Designing a nanobody against a RelE/ParE family toxin

An arginine on a loop near the N-terminus was the most distinctive residue of this site, a positive charge beside an acidic helix. The target was a bacterial type II toxin-antitoxin system toxin of the RelE/ParE family, and the binder was a nanobody. All structures and effects here came from comparing predicted interfaces, and none was measured.

Target sequence: MPPRPLQITAFTRPNSKFAKMVRRLPSRMQRELERVIDELCAGELAPGRNLERLRIGDNFYSVRLNRNFRFVFSILDDGIGWAIAVGPHDTAYEVAERSQQ

Starting nanobody: QVQLQESGGGLVQAGGSLRLSCAASGSIRVFLDMGWYRQAPGKQRELVAHSTIDGRTNYADSVKGRFTISRDNAKNTVYLQMNSLKPEDTAVYYCNADQWLVQSGDEDYWGQGTQVTVSS

In silico complex, binder last:
């Protein structure tokens, strides 16, 4: 059973670290990130996004951009999203883990 | 590609109140921050009030306690409630929005402005 859609009202402006990660993505993955953010805020994730709650962090989640790329974000109590990391699977999770230290 | 439409300006006597509205439309993403600036003749444009998408606010010292910014994220609309108006509040008030786009970065948008005139 897929998880119920998260209610994300909006994302905060990304910090410079996240913005750098985005600029390093291929243009195709940048477009896919835009789509995923739109899907999250609409509460209608496309099939295959594989939304997961992560064990690290305070309300950290991940979704797939494709089979190789992940977007990691967190959600505050008021439904505002915080972008944490984006990139290849291992890189994205390593960045997310370091953000906890 | 974001259009801003201000409303609510006009002429009011000192001590009165006005409520400005600004609705954003067009190619809106979910990183949109909005605010109000003003410019009196012969002066630089100055920040009046700013609201981030997550609800954090910032005010110019000259308006703290008198003006309140609020927003309705579902409508992408920001409001400025202006109370206890003074003649020095007379200016053209501009709505500002900025957003971060994944591919192009920061983009700023401005409305055409609405005149607020406070008579003594």
């Amino acid at each position: 059973m897929p998880p119920r859609p998260l209610q994300i009202t909006a994302f905060t402006r990304p910090n410079s670290k996240f913005a750098k990660m985005v600029r390093r993505l291929p243009s195709r993955m940048q477009r896919e990130l835009e789509r995923v953010i739109d899907e999250l805020c609409a509460g209608e994730l496309a099939p295959g996004r594989n939304l997961e709650r992560l064990r690290i962090g305070d309300n950290f989640y991940s979704v797939r951009l494709n089979r190789n790329f992940r977007f990691v974000f967190s959600i505050l109590d008021d439904g505002i999203g915080w972008a944490i990391a984006v990139g290849p699977h291992d890189t994205a999770y390593e960045v997310a883990e370091r953000s906890q230290q | 590609q974001v259009q801003l439409q201000e409303s609510g300006g006009g002429l009011v006597q000192a001590g009165g109140s006005l409520r400005l509205s600004c609705a954003a439309s067009g190619s809106i993403r979910v990183f949109l921050d909005m605010g109000w600036y003003r410019q009196a003749p012969g002066k630089q444009r100055e920040l009046v009030a700013h609201s981030t998408i997550d609800g954090r606010t910032n005010y110019a010292d000259s308006v703290k306690g008198r003006f309140t910014i609020s927003r309705d994220n579902a409508k992408n609309t920001v409001y400025l409630q202006m109370n206890s108006l003074k003649p020095e509040d007379t200016a053209v008030y501009y709505c500002n929005a900025d957003q971060w786009l994944v591919q192009s970065g920061d983009e700023d948008y401005w409305g055409q402005g609405t005149q607020v005139t406070v008579s003594s």

Numbering ran sequentially along each chain, without an antibody scheme. At the start, the nanobody's binding loops CDR1 and CDR3 met that arginine, target Arg13, with aspartates. CDR1 also lay along target residues 10 to 14, CDR2 sat near target Ile80, and CDR3 reached the helix bearing target Gln30 and Glu34. Each step mutated the reference, meaning the best nanobody so far.

Step 1. The mutation p.Trp100Leu replaced a CDR3 ring that rested on target Pro14, Ala19 and Val22. The variant was predicted to bind far less tightly than the reference. It could not be placed reliably, perhaps because leucine was too small to cover that nonpolar surface.

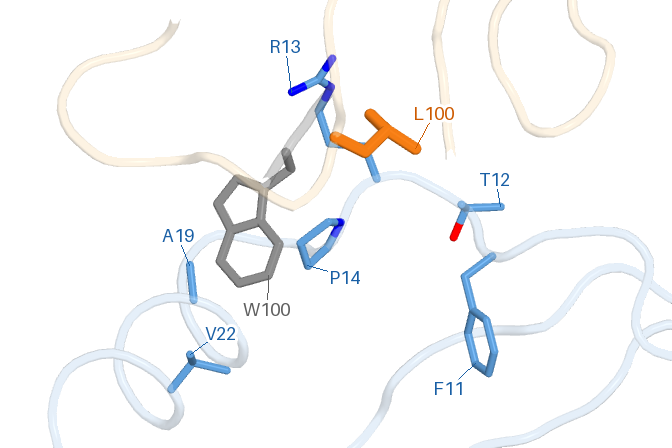
p.Trp100Leu overlaid on the earlier pose near target Pro14, Ala19 and Val22, with the old side chain gray, the new orange and target residues blue. Here and below, any dashes link polar atoms that lie close in one sampled model; only those that persist from model to model count as bonds in the text.

Step 2. In CDR3, p.Gln103Leu changed a side chain lying against target Gln30. Afterwards, the binder was expected to lose affinity relative to the reference. The modelled complex was too uncertain to show why.

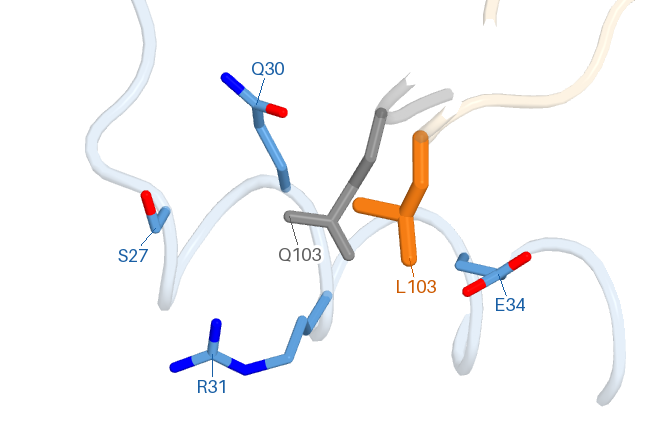
p.Gln103Leu near target Gln30, Arg31 and Glu34.

Step 3. Next came p.Asp33Glu/p.Ile53Leu/p.Val102Leu/p.Asp106Gly. Both aspartates had formed salt bridges with target Arg13, Ile53 had touched target Ala10, and Val102 had sat against target Gln30, Leu33 and Glu34. The mutant was classed as strongly affinity-reducing in the prediction. No dependable pose emerged. Disturbed charge pairing was a plausible cause, though no mutation was isolated.

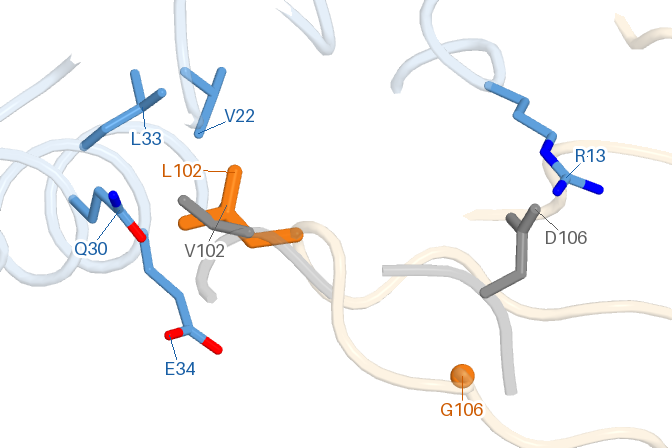
p.Val102Leu/p.Asp106Gly near target Arg13, Gln30, Leu33 and Glu34.

Step 4. Before p.Arg29Pro/p.Val30Gly/p.Leu101Arg/p.Gln103Leu, Arg29 paired with target Asp38, and Val30 touched target Ala10, Phe11 and Cys41, hydrogen-bonding to the Phe11 backbone. Leu101 had no lasting contact, and Gln103 met target Gln30. Predicted binding was stronger, and this variant became the reference. Pro29 settled on target Ala10 and Cys41, while Gly30 made a backbone hydrogen bond with target Thr9. Arg101 formed salt bridges with target Glu34 and Asp38, and Leu103 lay along target Gln30, Arg31 and Glu34, bonding to the last through backbone. Trp100 left target Ala19 and Val22. Since Leu103 alone had been unfavorable, any benefit from it apparently depended on its companions.

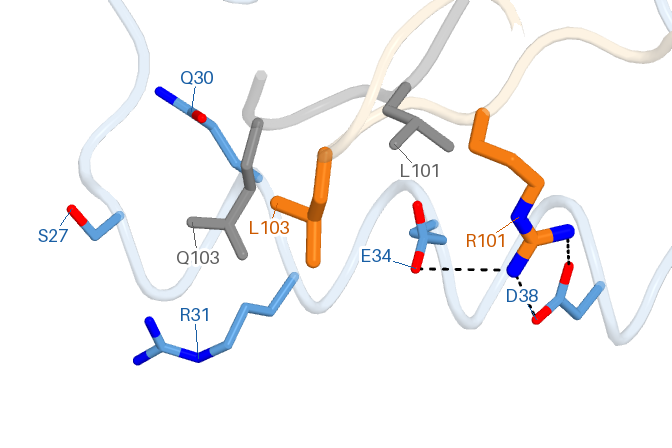
p.Leu101Arg/p.Gln103Leu near target Gln30, Arg31, Glu34 and Asp38.

Step 5. The mutation p.Asp98Ser removed a CDR3 carboxylate paired with target Arg13. The variant was predicted to bind more tightly and became the reference. Ser98 hydrogen-bonded to Arg13, and binder Leu32 gained contact with target Thr12. With binder Asp33 and Asp106 already nearby, a small neutral partner may have relieved the crowding of negative charge.

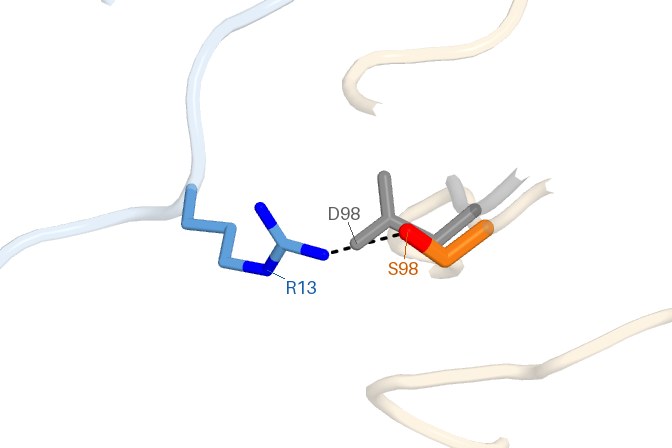
p.Asp98Ser beside target Arg13.

Step 6. In p.Gly30Pro/p.Asp54Ser/p.Leu103Gln, the old residues were the glycine bonded to target Thr9, an aspartate grazing target Asp78 and Ile80, and the leucine along target Gln30, Arg31 and Glu34. A loss in affinity was predicted. Pro30 touched target Thr9 and Ala10 without the hydrogen bond, Ser54 only brushed Asp78, and Gln103 lost Glu34. Losing the backbone-mediated bonds may have been the cost.

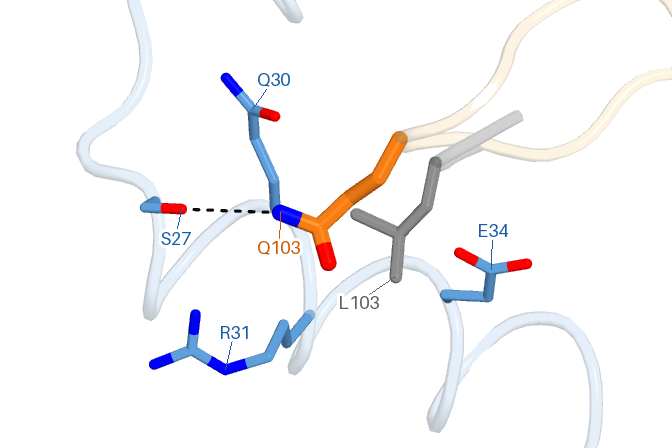
p.Leu103Gln near target Gln30, Arg31 and Glu34.

Step 7. The set p.Pro29Arg/p.Ile53Thr/p.Arg101Ser/p.Asp106Glu altered residues touching, respectively, target Ala10 and Cys41, Thr9 and Ile80, Glu34 and Asp38, and Arg13. Its predicted classification was affinity-reducing. The pose shifted: Arg29 took over the acidic pair from position 101, Thr53 hydrogen-bonded to the target Phe11 backbone, and Glu106 kept the salt bridge. Binder Gly30 moved from target Thr9 to Phe11, suggesting that CDR1 sat less favorably in this arrangement.

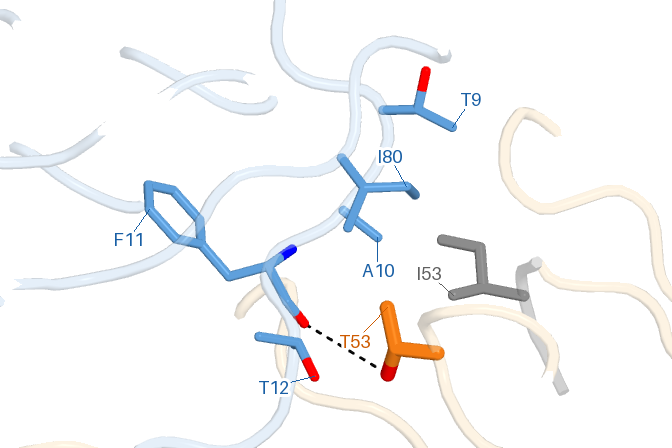
p.Ile53Thr near target Thr9, Ala10, Phe11, Thr12 and Ile80.

Step 8. With p.Ser98Leu, a nonpolar side chain replaced the hydroxyl bonded to target Arg13. Against the reference, computed binding was weaker. Leu98 leaned on Arg13, but binder Asp33 lost its salt bridge there. The added bulk probably disrupted the polar surroundings of the arginine.

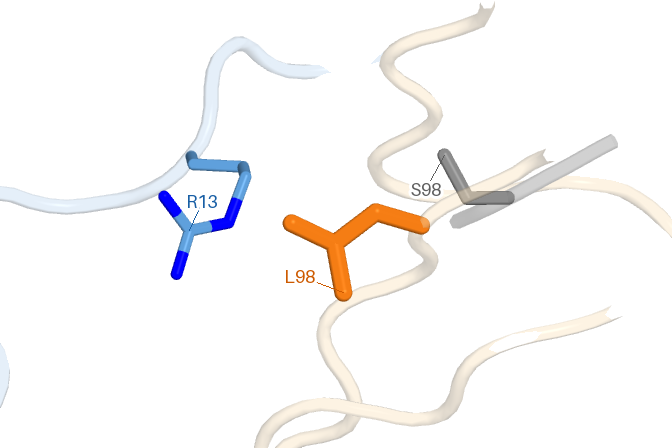
p.Ser98Leu beside target Arg13.

Step 9. The mutations p.Gly30Leu/p.Asp33Ser/p.Asp54Thr/p.Asp106Ser changed the glycine bonded to target Thr9, both aspartates paired with target Arg13, and Asp54 at the rim near target Ile80. The variant was expected to bind far less tightly. Leu30 touched target Thr9 and Ala10 without the bond, Thr54 stayed peripheral, and neither serine held Arg13. Leaving that charge unpaired was a likely contributor.

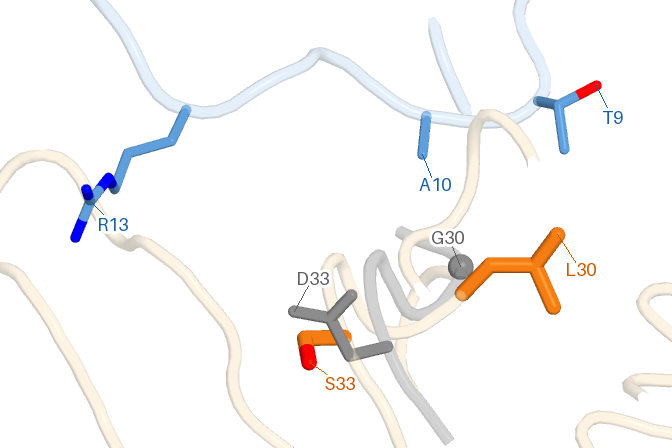
p.Gly30Leu/p.Asp33Ser near target Thr9, Ala10 and Arg13.

Step 10. Alone, p.Gly30Arg put a long side chain where the backbone had bonded to target Thr9. The binder showed a predicted loss in affinity. Arg30 reached target Ile37, Asp38 and Cys41, and its backbone bonded to target Phe11 instead. Binder Pro29 lost Cys41, and Leu32 lost target Thr12 and Arg13. A new salt bridge with Asp38 apparently did not repay the rearrangement of CDR1.

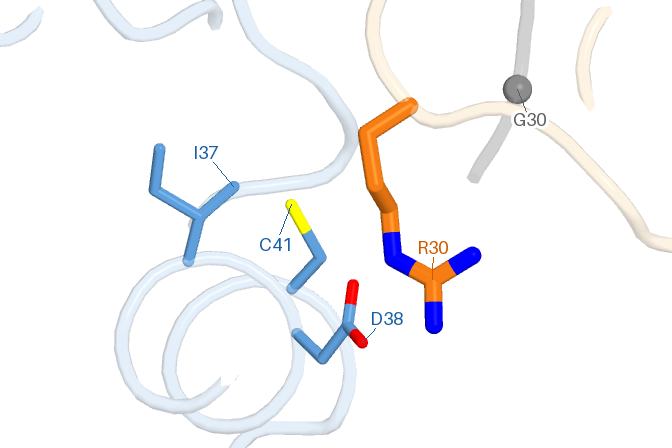
p.Gly30Arg near target Ile37, Asp38 and Cys41, with the old binder overlaid on the new pose.

Step 11. Before p.Pro29Arg/p.Asp54Tyr/p.Leu103Ala/p.Asp106Glu, Pro29 rested on target Ala10 and Cys41, Asp54 skimmed target Asp78 and Ile80, Leu103 lined the target helix, and Asp106 paired with target Arg13. The prediction classed the mutant as affinity-reducing. Arg29 paired with target Glu34 and Asp38, Tyr54 covered target Thr12, Leu76 and Ile80, and Glu106 retained Arg13. However, Ala103 kept only its backbone bond, and binder Gly30 and Ser98 lost their hydrogen bonds. These losses may have outweighed the gains.

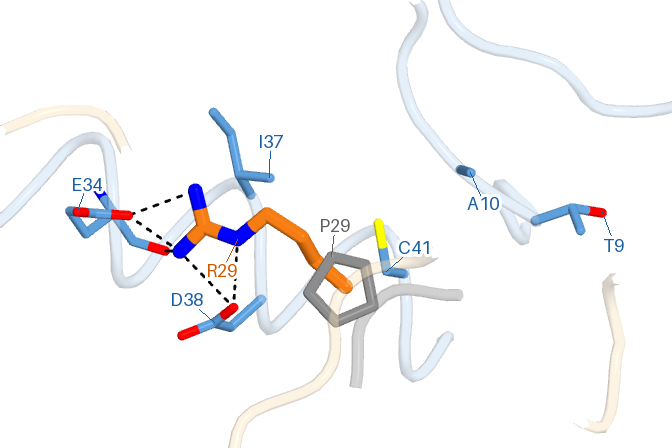
p.Pro29Arg near target Ala10, Glu34, Ile37, Asp38 and Cys41.

Step 12. The set p.Pro29Asp/p.Ser98Leu/p.Asp106Lys replaced the proline on target Ala10 and Cys41 together with the serine and aspartate facing target Arg13. Predicted binding was far weaker, with no trustworthy pose. Leu98 had already been unfavorable alone, and like charges may have added repulsion: Lys106 near target Arg13, and Asp29 near target Asp38.

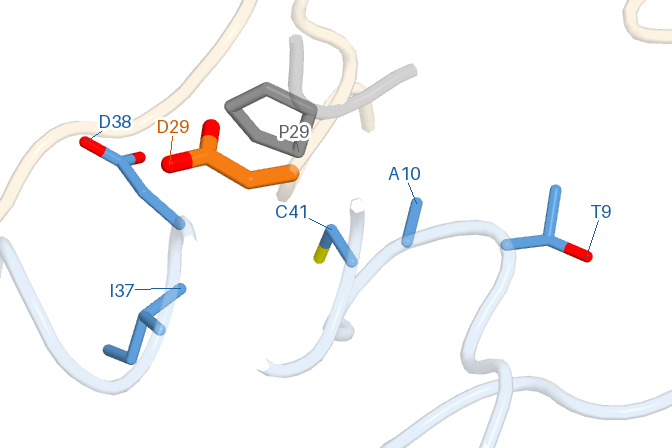
p.Pro29Asp near target Ala10, Asp38 and Cys41.

Step 13. The mutation p.Gly30Tyr placed an aromatic ring at the position bonded to target Thr9. The variant was modelled as binding less tightly than the reference. Tyr30 lay on target Phe11, but the backbone bond disappeared and binder Ile53 also left Thr9. Glycine probably allowed a close approach that side chains hindered.

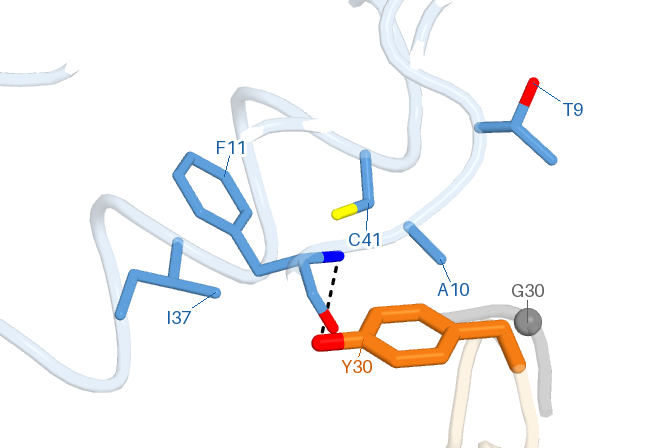
p.Gly30Tyr near target Thr9, Ala10 and Phe11.

Step 14. In p.Pro29Arg/p.Arg56Ser/p.Ser98Asp/p.Arg101Gly, the old Pro29 touched target Ala10 and Cys41, Arg56 had no persistent partner, Ser98 bonded to target Arg13, and Arg101 paired with target Glu34 and Asp38. A large loss in affinity was predicted, and the pose was unresolved. Reversing step 5 while removing Arg101 could have accounted for it.

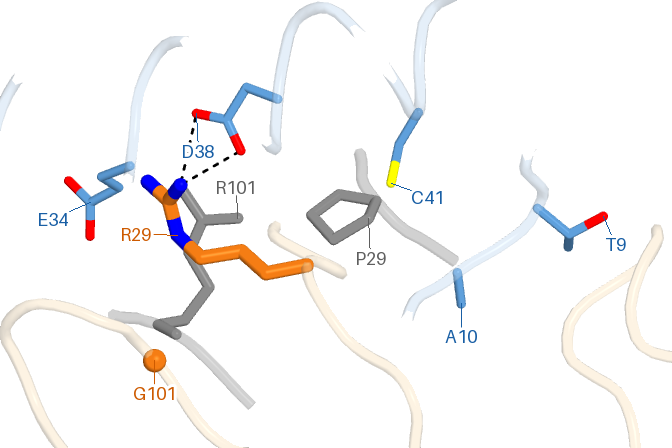
p.Pro29Arg/p.Arg101Gly near target Ala10, Glu34, Asp38 and Cys41.

Step 15. With p.Val102Gly, CDR3 gave up a side chain nestled against target Gln30, Leu33 and Glu34, at a position also bonded to Glu34 through backbone. The computed classification was strongly affinity-reducing. No credible complex was found. Glycine presumably left a nonpolar gap and loosened the loop.

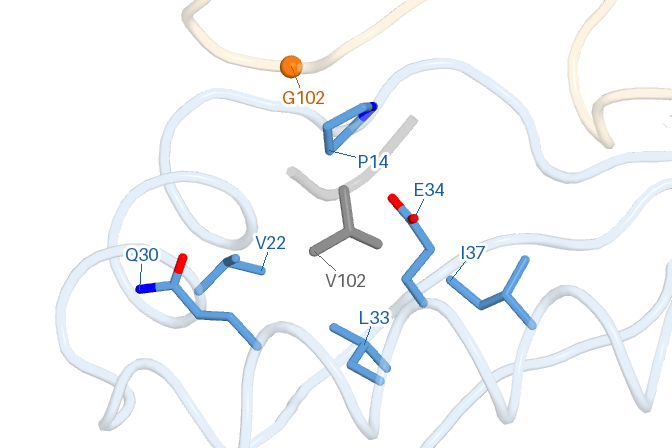
p.Val102Gly overlaid on the earlier pose near target Gln30, Leu33 and Glu34.

Step 16. The mutation p.Arg101Lys exchanged one base for another opposite target Glu34 and Asp38, both salt-bridged to the arginine. Against the reference, predicted binding was far weaker. Lys101 still touched Glu34 but paired only with Asp38. Arginine's broad guanidinium group seemed able to span the two acids where lysine's compact amine could not.

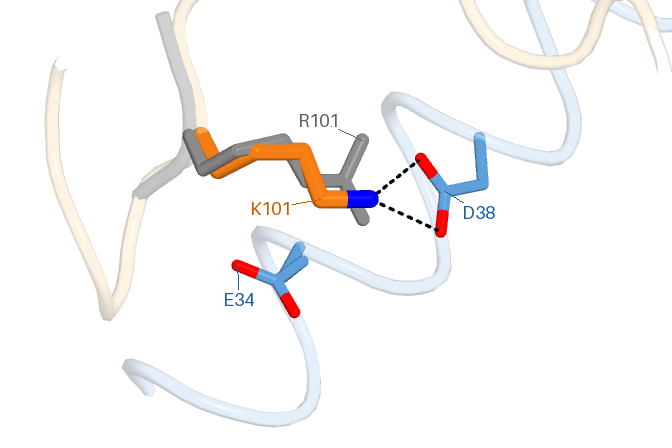
p.Arg101Lys beside target Glu34 and Asp38.

Step 17. Before p.Gly30Asp/p.Leu32Phe/p.Ile53Val, Gly30 bonded to target Thr9, Leu32 rested on target Thr12 and Arg13, and Ile53 met target Thr9 and Ile80. The variant was expected to bind less tightly. In a shifted pose, Asp30 bonded to the target Phe11 backbone and approached target Asp38, Phe32 only grazed Phe11, and Val53 touched Thr12 and Ile80. Repulsion from Asp38 and the loss of binder Asp33's salt bridge were both possible causes.

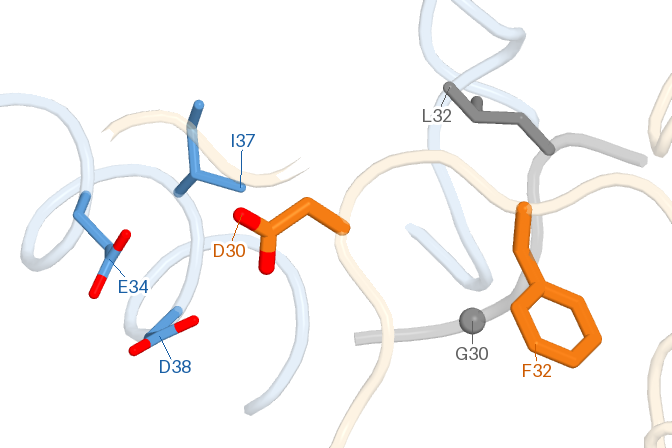
p.Gly30Asp/p.Leu32Phe near target Glu34, Ile37 and Asp38, with the old binder overlaid on the new pose.

Step 18. The set p.Asp54Ser/p.Glu107Ile/p.Asp108His replaced Asp54, which brushed target Asp78 and Ile80, and two CDR3 acids with no regular target contact. The binder showed a predicted gain in affinity and became the reference. The contacts were essentially unchanged and did not explain this. Less negative charge near an acidic surface might have helped.

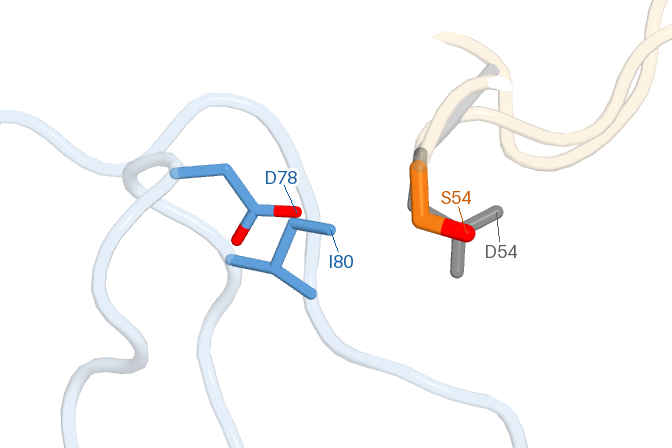
p.Asp54Ser near target Asp78 and Ile80.

Step 19. In p.Ile28Val/p.Leu32Pro/p.Ser54Pro/p.Asp106Glu, the old Ile28 covered target Asp38, Cys41 and Ala42, Leu32 lay on target Thr12 and Arg13, Ser54 skimmed target Asp78 and Ile80, and Asp106 paired with Arg13. The mutant was predicted to be strongly affinity-reducing. Val28 kept only Cys41, both new prolines made marginal contact, and Glu106 preserved the salt bridge. Thinner packing and proline-distorted loops were plausible reasons.

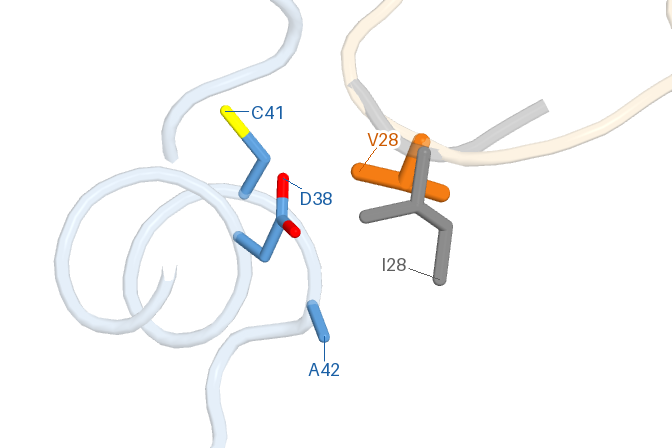
p.Ile28Val near target Asp38, Cys41 and Ala42.

The best design was that of step 18, carrying the mutations of steps 4, 5 and 18. It had a confidently modelled interface and was predicted to bind far more tightly than the start.

Final nanobody: QVQLQESGGGLVQAGGSLRLSCAASGSIPGFLDMGWYRQAPGKQRELVAHSTISGRTNYADSVKGRFTISRDNAKNTVYLQMNSLKPEDTAVYYCNASQWRVLSGDIHYWGQGTQVTVSS

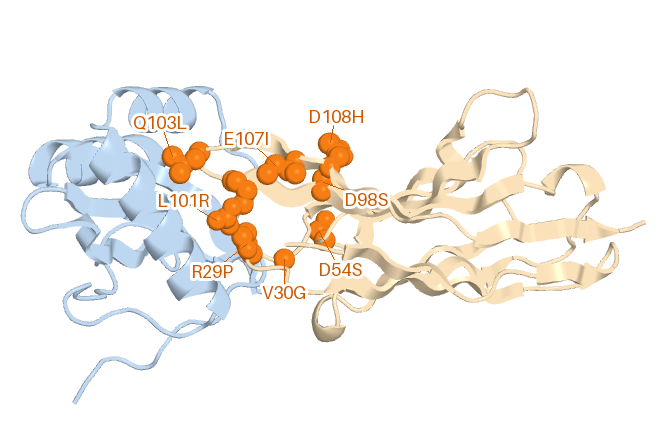
The final complex, with the target pale blue, the binder pale orange and side chains differing from the start as orange spheres.

Overall, the predictions favored surrounding target Arg13 with binder acids at 33 and 106 and a small, neutral hydrogen-bonding residue at 98. Target Glu34 and Asp38 were best served by arginine at binder position 101. They also favored nonpolar bulk in CDR3: Trp100 by target Pro14, and Val102 and, in this context, Leu103 along the helix. In CDR1, Gly30 bonded to target Thr9, with Ile28, Pro29 and Leu32 packing nearby and CDR2's Ile53 reaching target Ile80, although these neighbors were only ever changed in groups.

The clearest things to avoid were lysine at 101, shrinking 100 or 102, and bulk at 30 or 98. Combinations that stripped the acids from target Arg13 or brought like charges together were also disfavored.